The target was a DUF4258 domain-containing protein: MNNPHRLTKADLDTVRISRHAREVMARRAIAEVDVARTLVNGSSHPHKGLRRYILGDLCVVFAPDDRVVVTVLLFTEERWTDEDARRR

The starting antibody Fv, numbered sequentially along each of its heavy (HC) and light (LC) chains, was: VH: QVQLVQSGAEVKKPGASVKVSCKASGYTFTSYNMHWVRQAPGQGLEWMGYIGPDDGETSYHQNFKDRVTMTRDTSISTAYMELSRLRSDDTAVYYCARSLFHSLLKGALGIWGQGTTVTVSS VL: DIVMSQSPSSLSASVGDRVTITCKSSQSLFSSFTDTYLLAWYQQKPGKSPKLLIYWASKRNSGVPDRFSGSGSGTDFTLTISSLQPEDFATYYCQQSRKGYTFGQGTKLEIK

Predicted complex (target, then binder):
């Protein structure tokens, strides 16, 4: 079954990374390719009008209406669990 | 050392097909798109298309869409471009070129093969 | 297709000169995901493969001398060679990657 919230490679053309998210990426050495992988290949979860895309240790917080990456979260010593990803 | 080595020169008659190979080494073949660009004698560069080597998905320029087929064999890190129904104006040097960045990011063509001369004459 | 127009088509210059080549696209090359312009510059000498000089409008590729610089935004872009060297006589191409991949027609730089 197709994931209706999955972003394709072409969808990235219209995604913007916010100033805040870029500042976090710089501090945590997260590259744009890491964000791209997470948006395209990560699991997707709704959270308070936003969507969280999760791949490995990286969670990308995305505002679908504005098509903007609001922030990124890094789990340096723990991985996201399915239960953590489903919390609202 | 990242390297793209192409197959040798080809001479073809109009109506034939040609298949050019591009063997990659020195990097993870499946992480980067492989592009094909041609250059007719005395002319500029013309983008033909690319193949995503992990999924095999292709994007072709409209001018070649009905005659070009791009494939790859990941087991030997080799990309292929086949052009069918050749005409004399298909005489050109054909280059393979790897994207500078990982396949999920748009960008320039960072690594180029040495080129393969294809001559189409009756 | 995004049309790429280079100017001049050719020029003659002397070693030590400052040279400017321009490239204009029919549409903006801005990418919101990378926060940059998807414009590249290549150098090609006769009988050789193209060599990437500049990507994202202004970033020098590894190993490219400091005398090469790129600038511009939106639809208007410039390659500058600050002090021409004998090895810089070549043909230069711009290339967009915002929608598909399109090269400019080339600018041939010749010794005066």
């Amino acid at each position: 079954m197709n994931n209706p919230h999955r972003l394709t490679k072409a969808d990235l053309d219209t995604v913007r990374i916010s100033r805040h998210a870029r500042e976090v990426m710089a501090r945590r050495a997260i590259a744009e390719v890491d964000v791209a992988r997470t948006l395209v290949n990560g699991s997707s979860h709704p959270h308070k009008g936003l969507r969280r895309y999760i791949l490995g240790d990286l969670c990308v917080v995305f505002a679908p209406d504005d098509r903007v990456v609001v922030t990124v979260l890094l789990f340096t010593e723990e991985r996201w669990t399915d239960e953590d990803a489903r919390r609202r | 050392q990242v390297q793209l080595v192409q197959s040798g020169a080809e001479v073809k008659k109009p109506g034939a097909s040609v298949k050019v190979s591009c063997k990659a080494s020195g990097y993870t073949f499946t992480s980067y798109n492989m592009h094909w660009v041609r250059q007719a004698p005395g002319q500029g560069l013309e983008w033909m298309g690319y193949i995503g080597p992990d999924d095999g998905e292709t994007s072709y320029h409209q001018n070649f869409k009905d005659r070009v087929t791009m494939t790859r064999d990941t087991s030997i890190s080799t990309a292929y471009m086949e052009l069918s129904r050749l005409r004399s104006d298909d005489t050109a040097v054909y280059y393979c070129a790897r994207s500078l960045f990982h396949s999920l990011l748009k960008g320039a063509l960072g690594i180029w093969g040495q080129g393969t001369t294809v001559t189409v004459s009756s | 297709d995004i049309v790429m127009s280079q100017s001049p088509s050719s020029l003659s210059a002397s070693v030590g000169d400052r040279v400017t080549i321009t490239c204009k696209s029919s549409q903006s090359l801005f990418s919101s995901f990378t926060d940059t312009y998807l414009l590249a510059w290549y150098q090609q000498k006769p009988g050789k493969s193209p060599k990437l000089l500049i990507y994202w409008a202004s970033k020098r590729n590894s190993g490219v001398p400091d005398r090469f610089s790129g600038s511009g935004s939106g639809t208007d872009f410039t390659l500058t060679i600050s002090s021409l060297q004998p090895e810089d006589f070549a043909t230069y191409y711009c290339q967009q990657s915002r929608k598909g991949y399109t090269f400019g027609q080339g600018t041939k730089l010749e010794i005066k």

All structures and outcomes described here were predicted rather than measured, and real binding may differ.

The first step, LC p.Phe33His/p.Asp35Ser/p.Arg98Ile, produced a large predicted loss against the starting design, which served as the baseline. LC Phe33 had nestled among target Leu12, Val15, Ile17, Glu32, Val35 and Ala36, LC Arg98 had formed a salt bridge with target Asp13, and LC Asp35 had grazed target Arg22. The variant could not be placed reliably. A polar histidine in a largely hydrophobic site and the removal of a charge pair were both plausible causes.

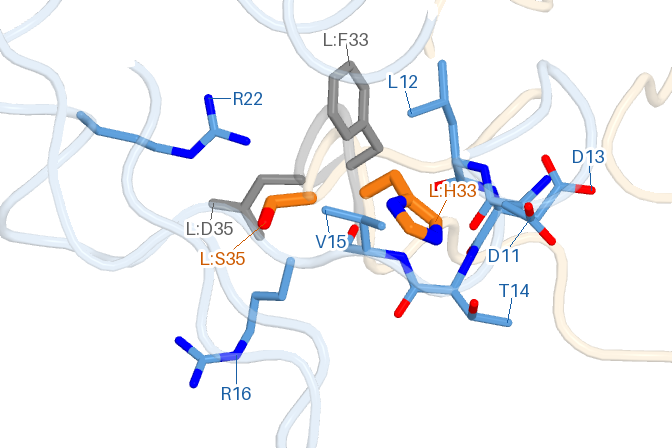
LC p.Phe33His/p.Asp35Ser overlaid on the baseline pose near target Leu12, Val15 and Arg22, with old side chains gray, new ones orange and target residues blue. Throughout, dashed lines are the polar contacts of just the one model drawn; the discussion ignores those that don't recur across predictions.

The combination HC p.Asn33Gln/p.Ser103Asp with LC p.Ser32His was predicted to be tolerated, scoring about level with the baseline, and was not adopted. HC Asp103 turned a marginal contact with target Lys9 into a salt bridge. LC His32 still lay against target Arg16 but lacked the serine's hydrogen bonds to the target backbone at Asp13 and Val15, so the two effects may have cancelled. Neither residue at HC position 33 engaged the target consistently.

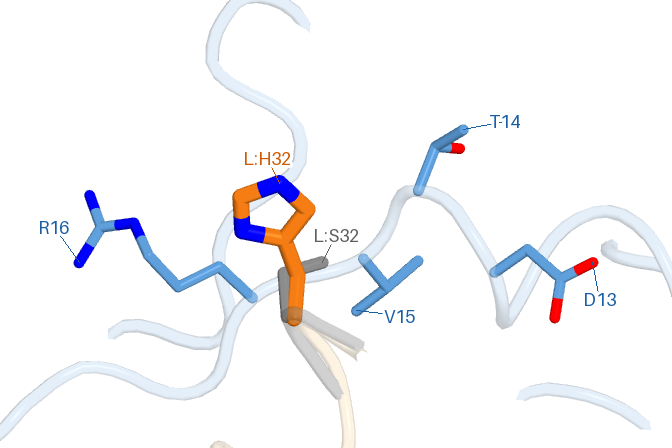
LC p.Ser32His beside target Asp13, Thr14, Val15 and Arg16.

With LC p.Ser32Glu/p.Thr34Trp, the design was expected to be a weaker binder. The glutamate gave up the serine's hydrogen bonds, although its backbone bonded to target Arg22. The tryptophan covered target Glu32, Val33 and Ala36, where threonine had made little contact. Despite added contacts from LC Phe33 and Arg98, HC His102 and Leu105 both lost target Val33, suggesting that the bulky ring displaced their loop.

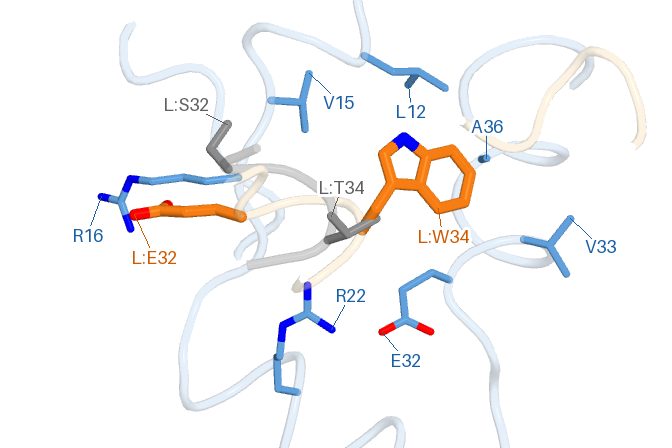
LC p.Ser32Glu/p.Thr34Trp with target Arg16, Arg22, Glu32, Val33 and Ala36.

Next, HC p.His102Ile with LC p.Phe33Trp/p.Arg98Asn scored far below the baseline. These replacements altered the histidine resting on target Val33, the phenylalanine in the hydrophobic site and the arginine paired with target Asp13. No dependable arrangement of the complex emerged. Tryptophan may have been too large for the site, and asparagine offered no charge for a salt bridge.

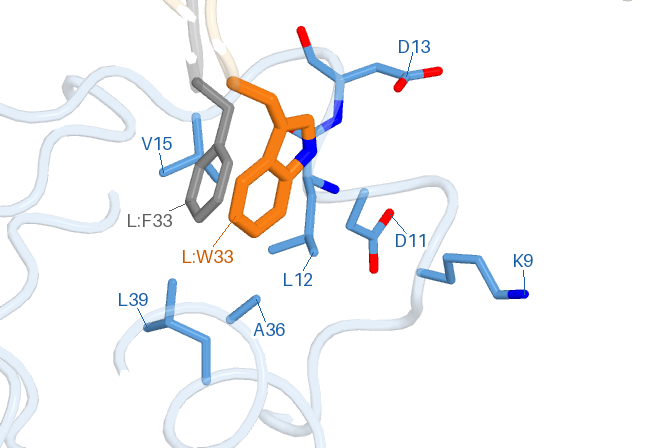
LC p.Phe33Trp superimposed on the baseline pose near target Leu12, Val15, Ala36 and Leu39.

HC p.Leu109Met with LC p.Ser32Pro gave a predicted gain and became the baseline. Proline exchanged the serine's hydrogen bonds for packing along target Thr14, Val15 and Arg16, while LC Arg98 acquired a hydrogen bond to the backbone of target Asp13. Because proline restricts the backbone, it may have steadied the loop carrying LC Phe33. HC position 109 had no persistent target contact before or after, but an indirect contribution could not be excluded.

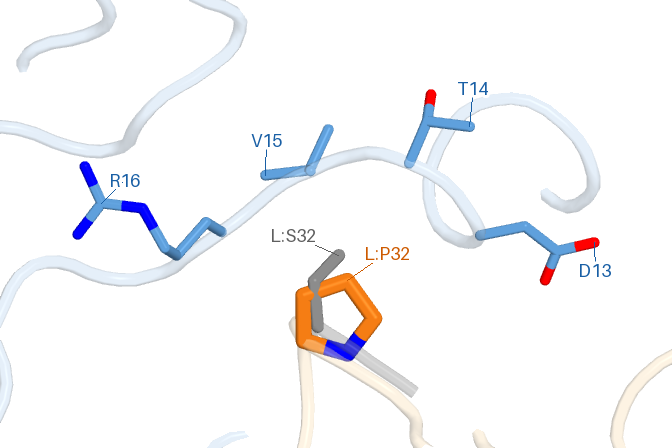
LC p.Ser32Pro alongside target Asp13, Thr14, Val15 and Arg16.

Introducing HC p.Asn33Tyr/p.Lys106Arg with LC p.Pro32Asp was predicted to be severely damaging. In the baseline, HC Asn33 had brushed target Lys9, HC Lys106 had paired with target Asp13, and LC Pro32 had lain along the target loop. The variant's position was too uncertain to assign contacts. Arginine preserved the lysine's charge, but its different shape, the tyrosine's bulk or the loss of proline could each have mattered.

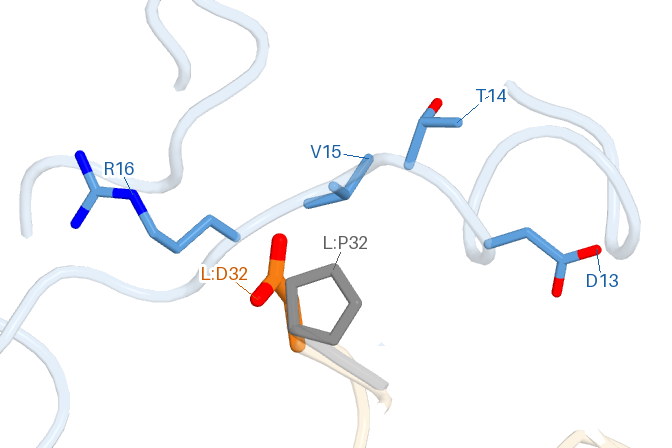
LC p.Pro32Asp overlaid on the baseline pose beside target Asp13 to Arg16.

The step HC p.Asn33Asp with LC p.Asp35Arg scored below the baseline. HC Asp33 formed a salt bridge with target Lys9, but HC Leu104 lost its packing against that lysine. LC Arg35 pressed against target Arg22, which the aspartate had only grazed, bringing two positive charges together. The new bridge apparently did not compensate for the other changes.

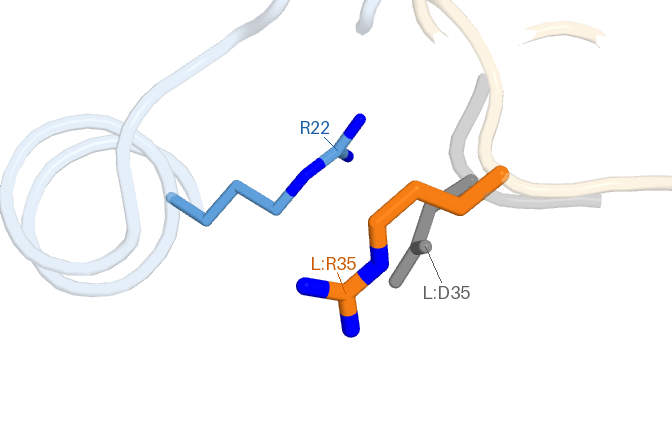
LC p.Asp35Arg next to target Arg22.

LC p.Thr34Val/p.Arg98Tyr led to a predicted loss. Valine kept only a faint contact with target Arg22, whereas threonine had also reached target Glu32. Tyrosine made no lasting contact in place of the arginine's hydrogen bond to the backbone of target Asp13. That missing bond seemed the likelier cause, although the replacements were not tested separately.

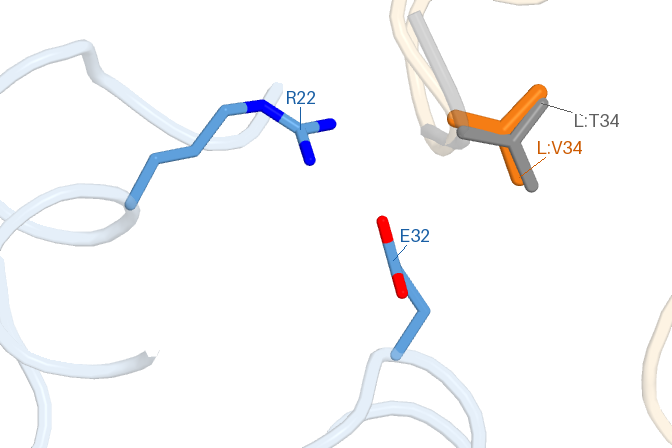
LC p.Thr34Val with target Arg22 and Glu32.

A variant carrying HC p.Leu104Lys and LC p.Arg98Leu was expected to be a much weaker binder. HC Leu104 had sat among target Lys9, Ala36, Arg37 and Val40, and LC Arg98 had bonded to target Asp13. No convincing placement was obtained. Lysine would probably have faced repulsion from the two basic target residues, while leucine's side chain could not supply the arginine's hydrogen bond.

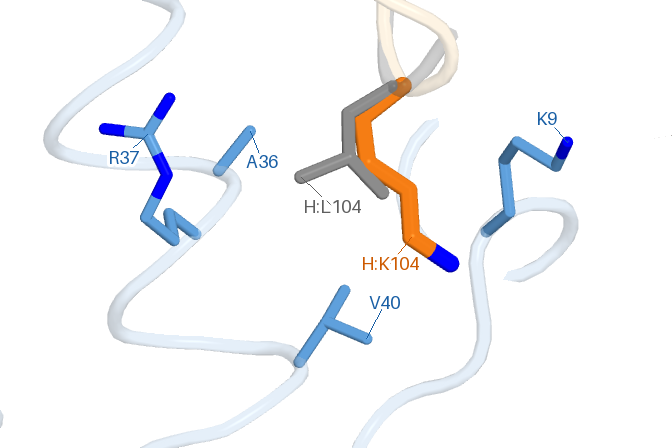
HC p.Leu104Lys superimposed on the baseline pose among target Lys9, Ala36, Arg37 and Val40.

Pairing HC p.Ser103Asp with LC p.Phe33Leu caused a large predicted loss. Leucine retained the backbone hydrogen bonds to target Val15 and Arg22 but no longer reached target Leu12, Glu32, Val35 or Ala36. HC Asp103 lost the serine's backbone hydrogen bond to target Lys9, and HC Leu104 lost target Val40. Since HC Asp103 had appeared in a tolerated variant, an underfilled hydrophobic site was the more plausible explanation.

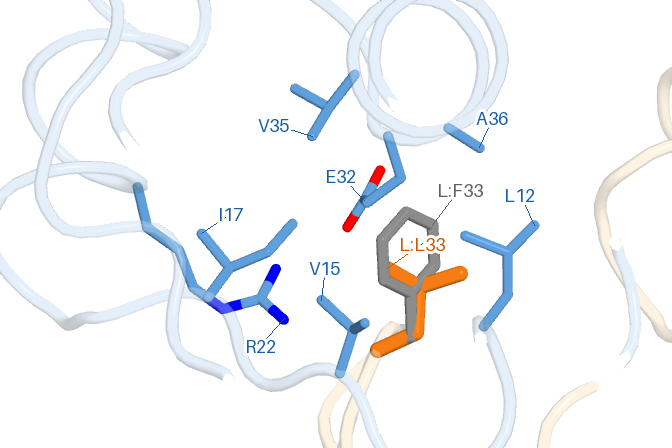
LC p.Phe33Leu amid target Leu12, Val15, Ile17, Glu32, Val35 and Ala36.

HC p.Ser103Asp, this time with LC p.Asp35Phe, scored far below the baseline. The serine had bonded through its backbone to target Lys9, and LC Asp35 had been peripheral, near target Arg22. These modest contacts did not explain so large a decline, and the variant yielded no trustworthy interface for comparison.

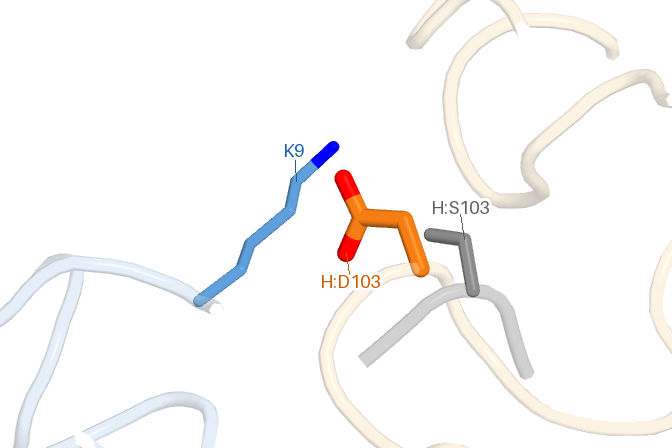
HC p.Ser103Asp near target Lys9.

The replacements HC p.Gly52Asp and LC p.Ser31Trp/p.Asp35Arg were predicted to be advantageous and were carried forward together. Two previously unengaged positions joined the interface: HC Asp52 formed a salt bridge with target Lys9, and LC Trp31 lay against target Leu12 and hydrogen-bonded to its backbone. These additions probably outweighed the like charges of LC Arg35 and target Arg22, as well as the packing lost between HC Leu105 and target Glu32 and between LC Pro32 and target Val15.

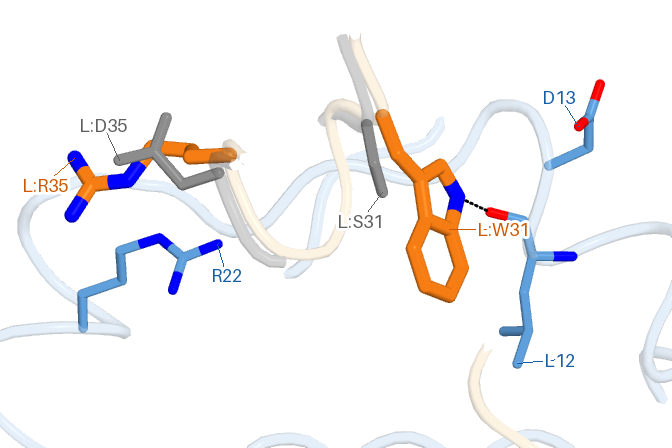
LC p.Ser31Trp/p.Asp35Arg with target Leu12, Asp13 and Arg22.

LC p.Pro32Asp/p.Phe33Met/p.Arg98His was predicted to be highly damaging. Methionine reached target Leu12 but lost target Ile17, Val35 and Ala36, along with the backbone hydrogen bond to target Val15. Histidine scarcely met target Asp13, which arginine had held by both a salt bridge and a hydrogen bond, and LC Thr34 parted from target Glu32. A new bond from LC Asp32 to the backbone of target Ile17 was evidently insufficient compensation.

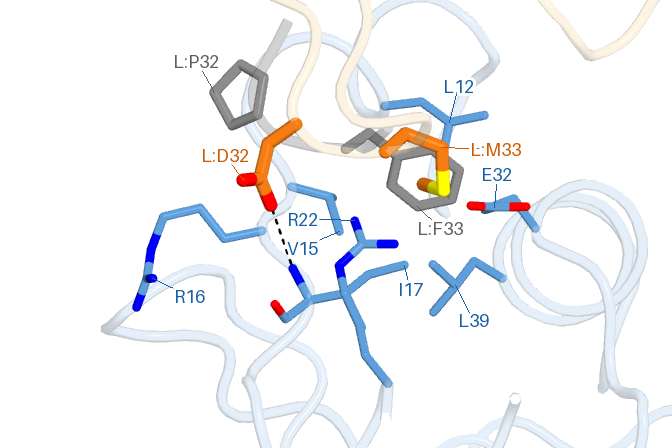
LC p.Pro32Asp/p.Phe33Met with target Leu12, Val15, Arg16, Ile17, Arg22 and Glu32.

HC p.Leu104Tyr with LC p.Trp31Phe scored below the baseline. Tyrosine kept the leucine's partners, added target Val33 and hydrogen-bonded to target Asn41, while HC Ser103 gained a bond to target Lys9. LC Phe31 contacted target Leu12 and Asp13 but, lacking an indole NH, lost the bond to the target backbone. That loss, or strain around the tyrosine, may have outweighed the extra contacts.

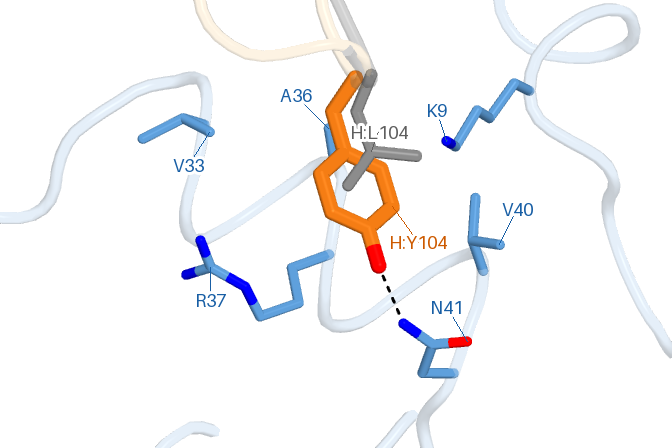
HC p.Leu104Tyr among target Lys9, Val33, Ala36, Arg37, Val40 and Asn41.

After HC p.Asp55Asn/p.Leu105Ile, the design was expected to be a stronger binder, and it became the baseline. Isoleucine rested on target Val33 as leucine had, and neither residue at HC position 55 held a stable target contact. The contacts therefore left the improvement unexplained.

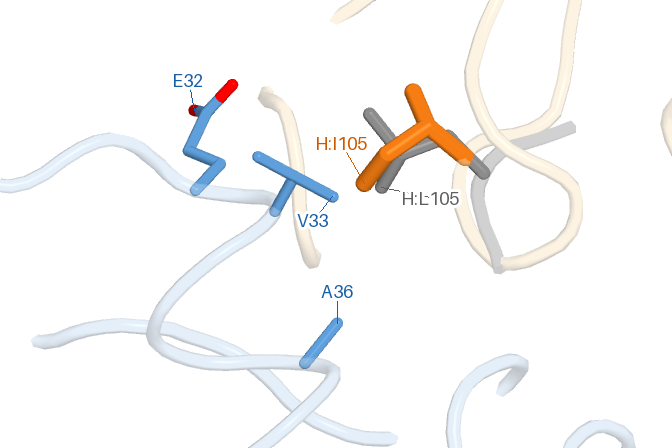
HC p.Leu105Ile beside target Glu32, Val33 and Ala36.

LC p.Phe33Lys/p.Arg35Gln resulted in a large predicted loss. The phenylalanine had filled the hydrophobic site and the arginine had leaned on target Arg22, whereas the variant had no well-defined position. The cost of burying a lysine probably exceeded any relief from removing the like-charge pair.

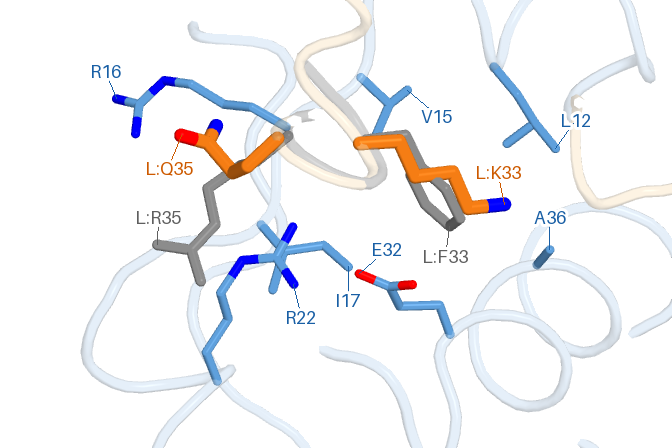
LC p.Phe33Lys/p.Arg35Gln overlaid on the baseline pose near target Val15, Ile17, Arg22 and Ala36.

The best design thus combined HC p.Gly52Asp/p.Asp55Asn/p.Leu105Ile/p.Leu109Met with LC p.Ser31Trp/p.Ser32Pro/p.Asp35Arg and scored far above the start. Its sequence was: VH: QVQLVQSGAEVKKPGASVKVSCKASGYTFTSYNMHWVRQAPGQGLEWMGYIDPDNGETSYHQNFKDRVTMTRDTSISTAYMELSRLRSDDTAVYYCARSLFHSLIKGAMGIWGQGTTVTVSS VL: DIVMSQSPSSLSASVGDRVTITCKSSQSLFWPFTRTYLLAWYQQKPGKSPKLLIYWASKRNSGVPDRFSGSGSGTDFTLTISSLQPEDFATYYCQQSRKGYTFGQGTKLEIK

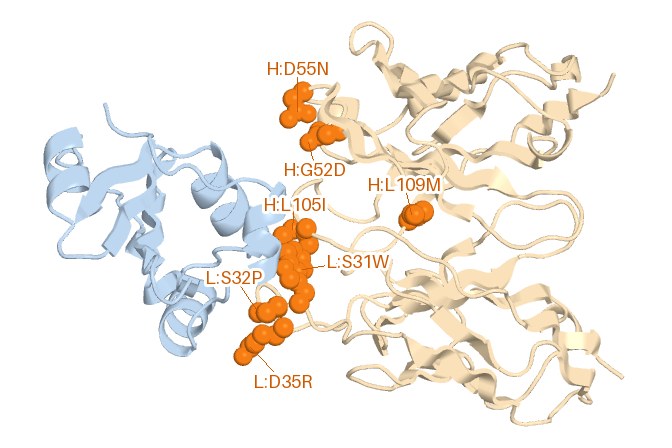
The final complex, with the target pale blue, the binder pale orange and side chains differing from the start as orange spheres.

Overall, the predictions favored phenylalanine at LC position 33, with its ring against target Val15, Ile17, Glu32, Val35 and Ala36 and its backbone bonded to target Val15 and Arg22. Every variant replacing it suffered a large predicted loss, although each carried other replacements. Beside it, they favored rigid LC Pro32 and LC Trp31, an aromatic residue able to donate a hydrogen bond. Aliphatic HC Leu104 and Ile105, with HC His102, covered the target helix from Val33 to Val40. Complementary charges completed the interface: HC Lys106 and LC Arg98 for target Asp13, and HC Asp52 for target Lys9.

With the same caution about combined replacements, the predictions disfavored removing LC Arg98, an acidic residue at LC position 32, tryptophan at LC position 34, and lysine or tyrosine at HC position 104. Added contacts were best rewarded when the hydrophobic site stayed filled and target Asp13 kept its basic partners.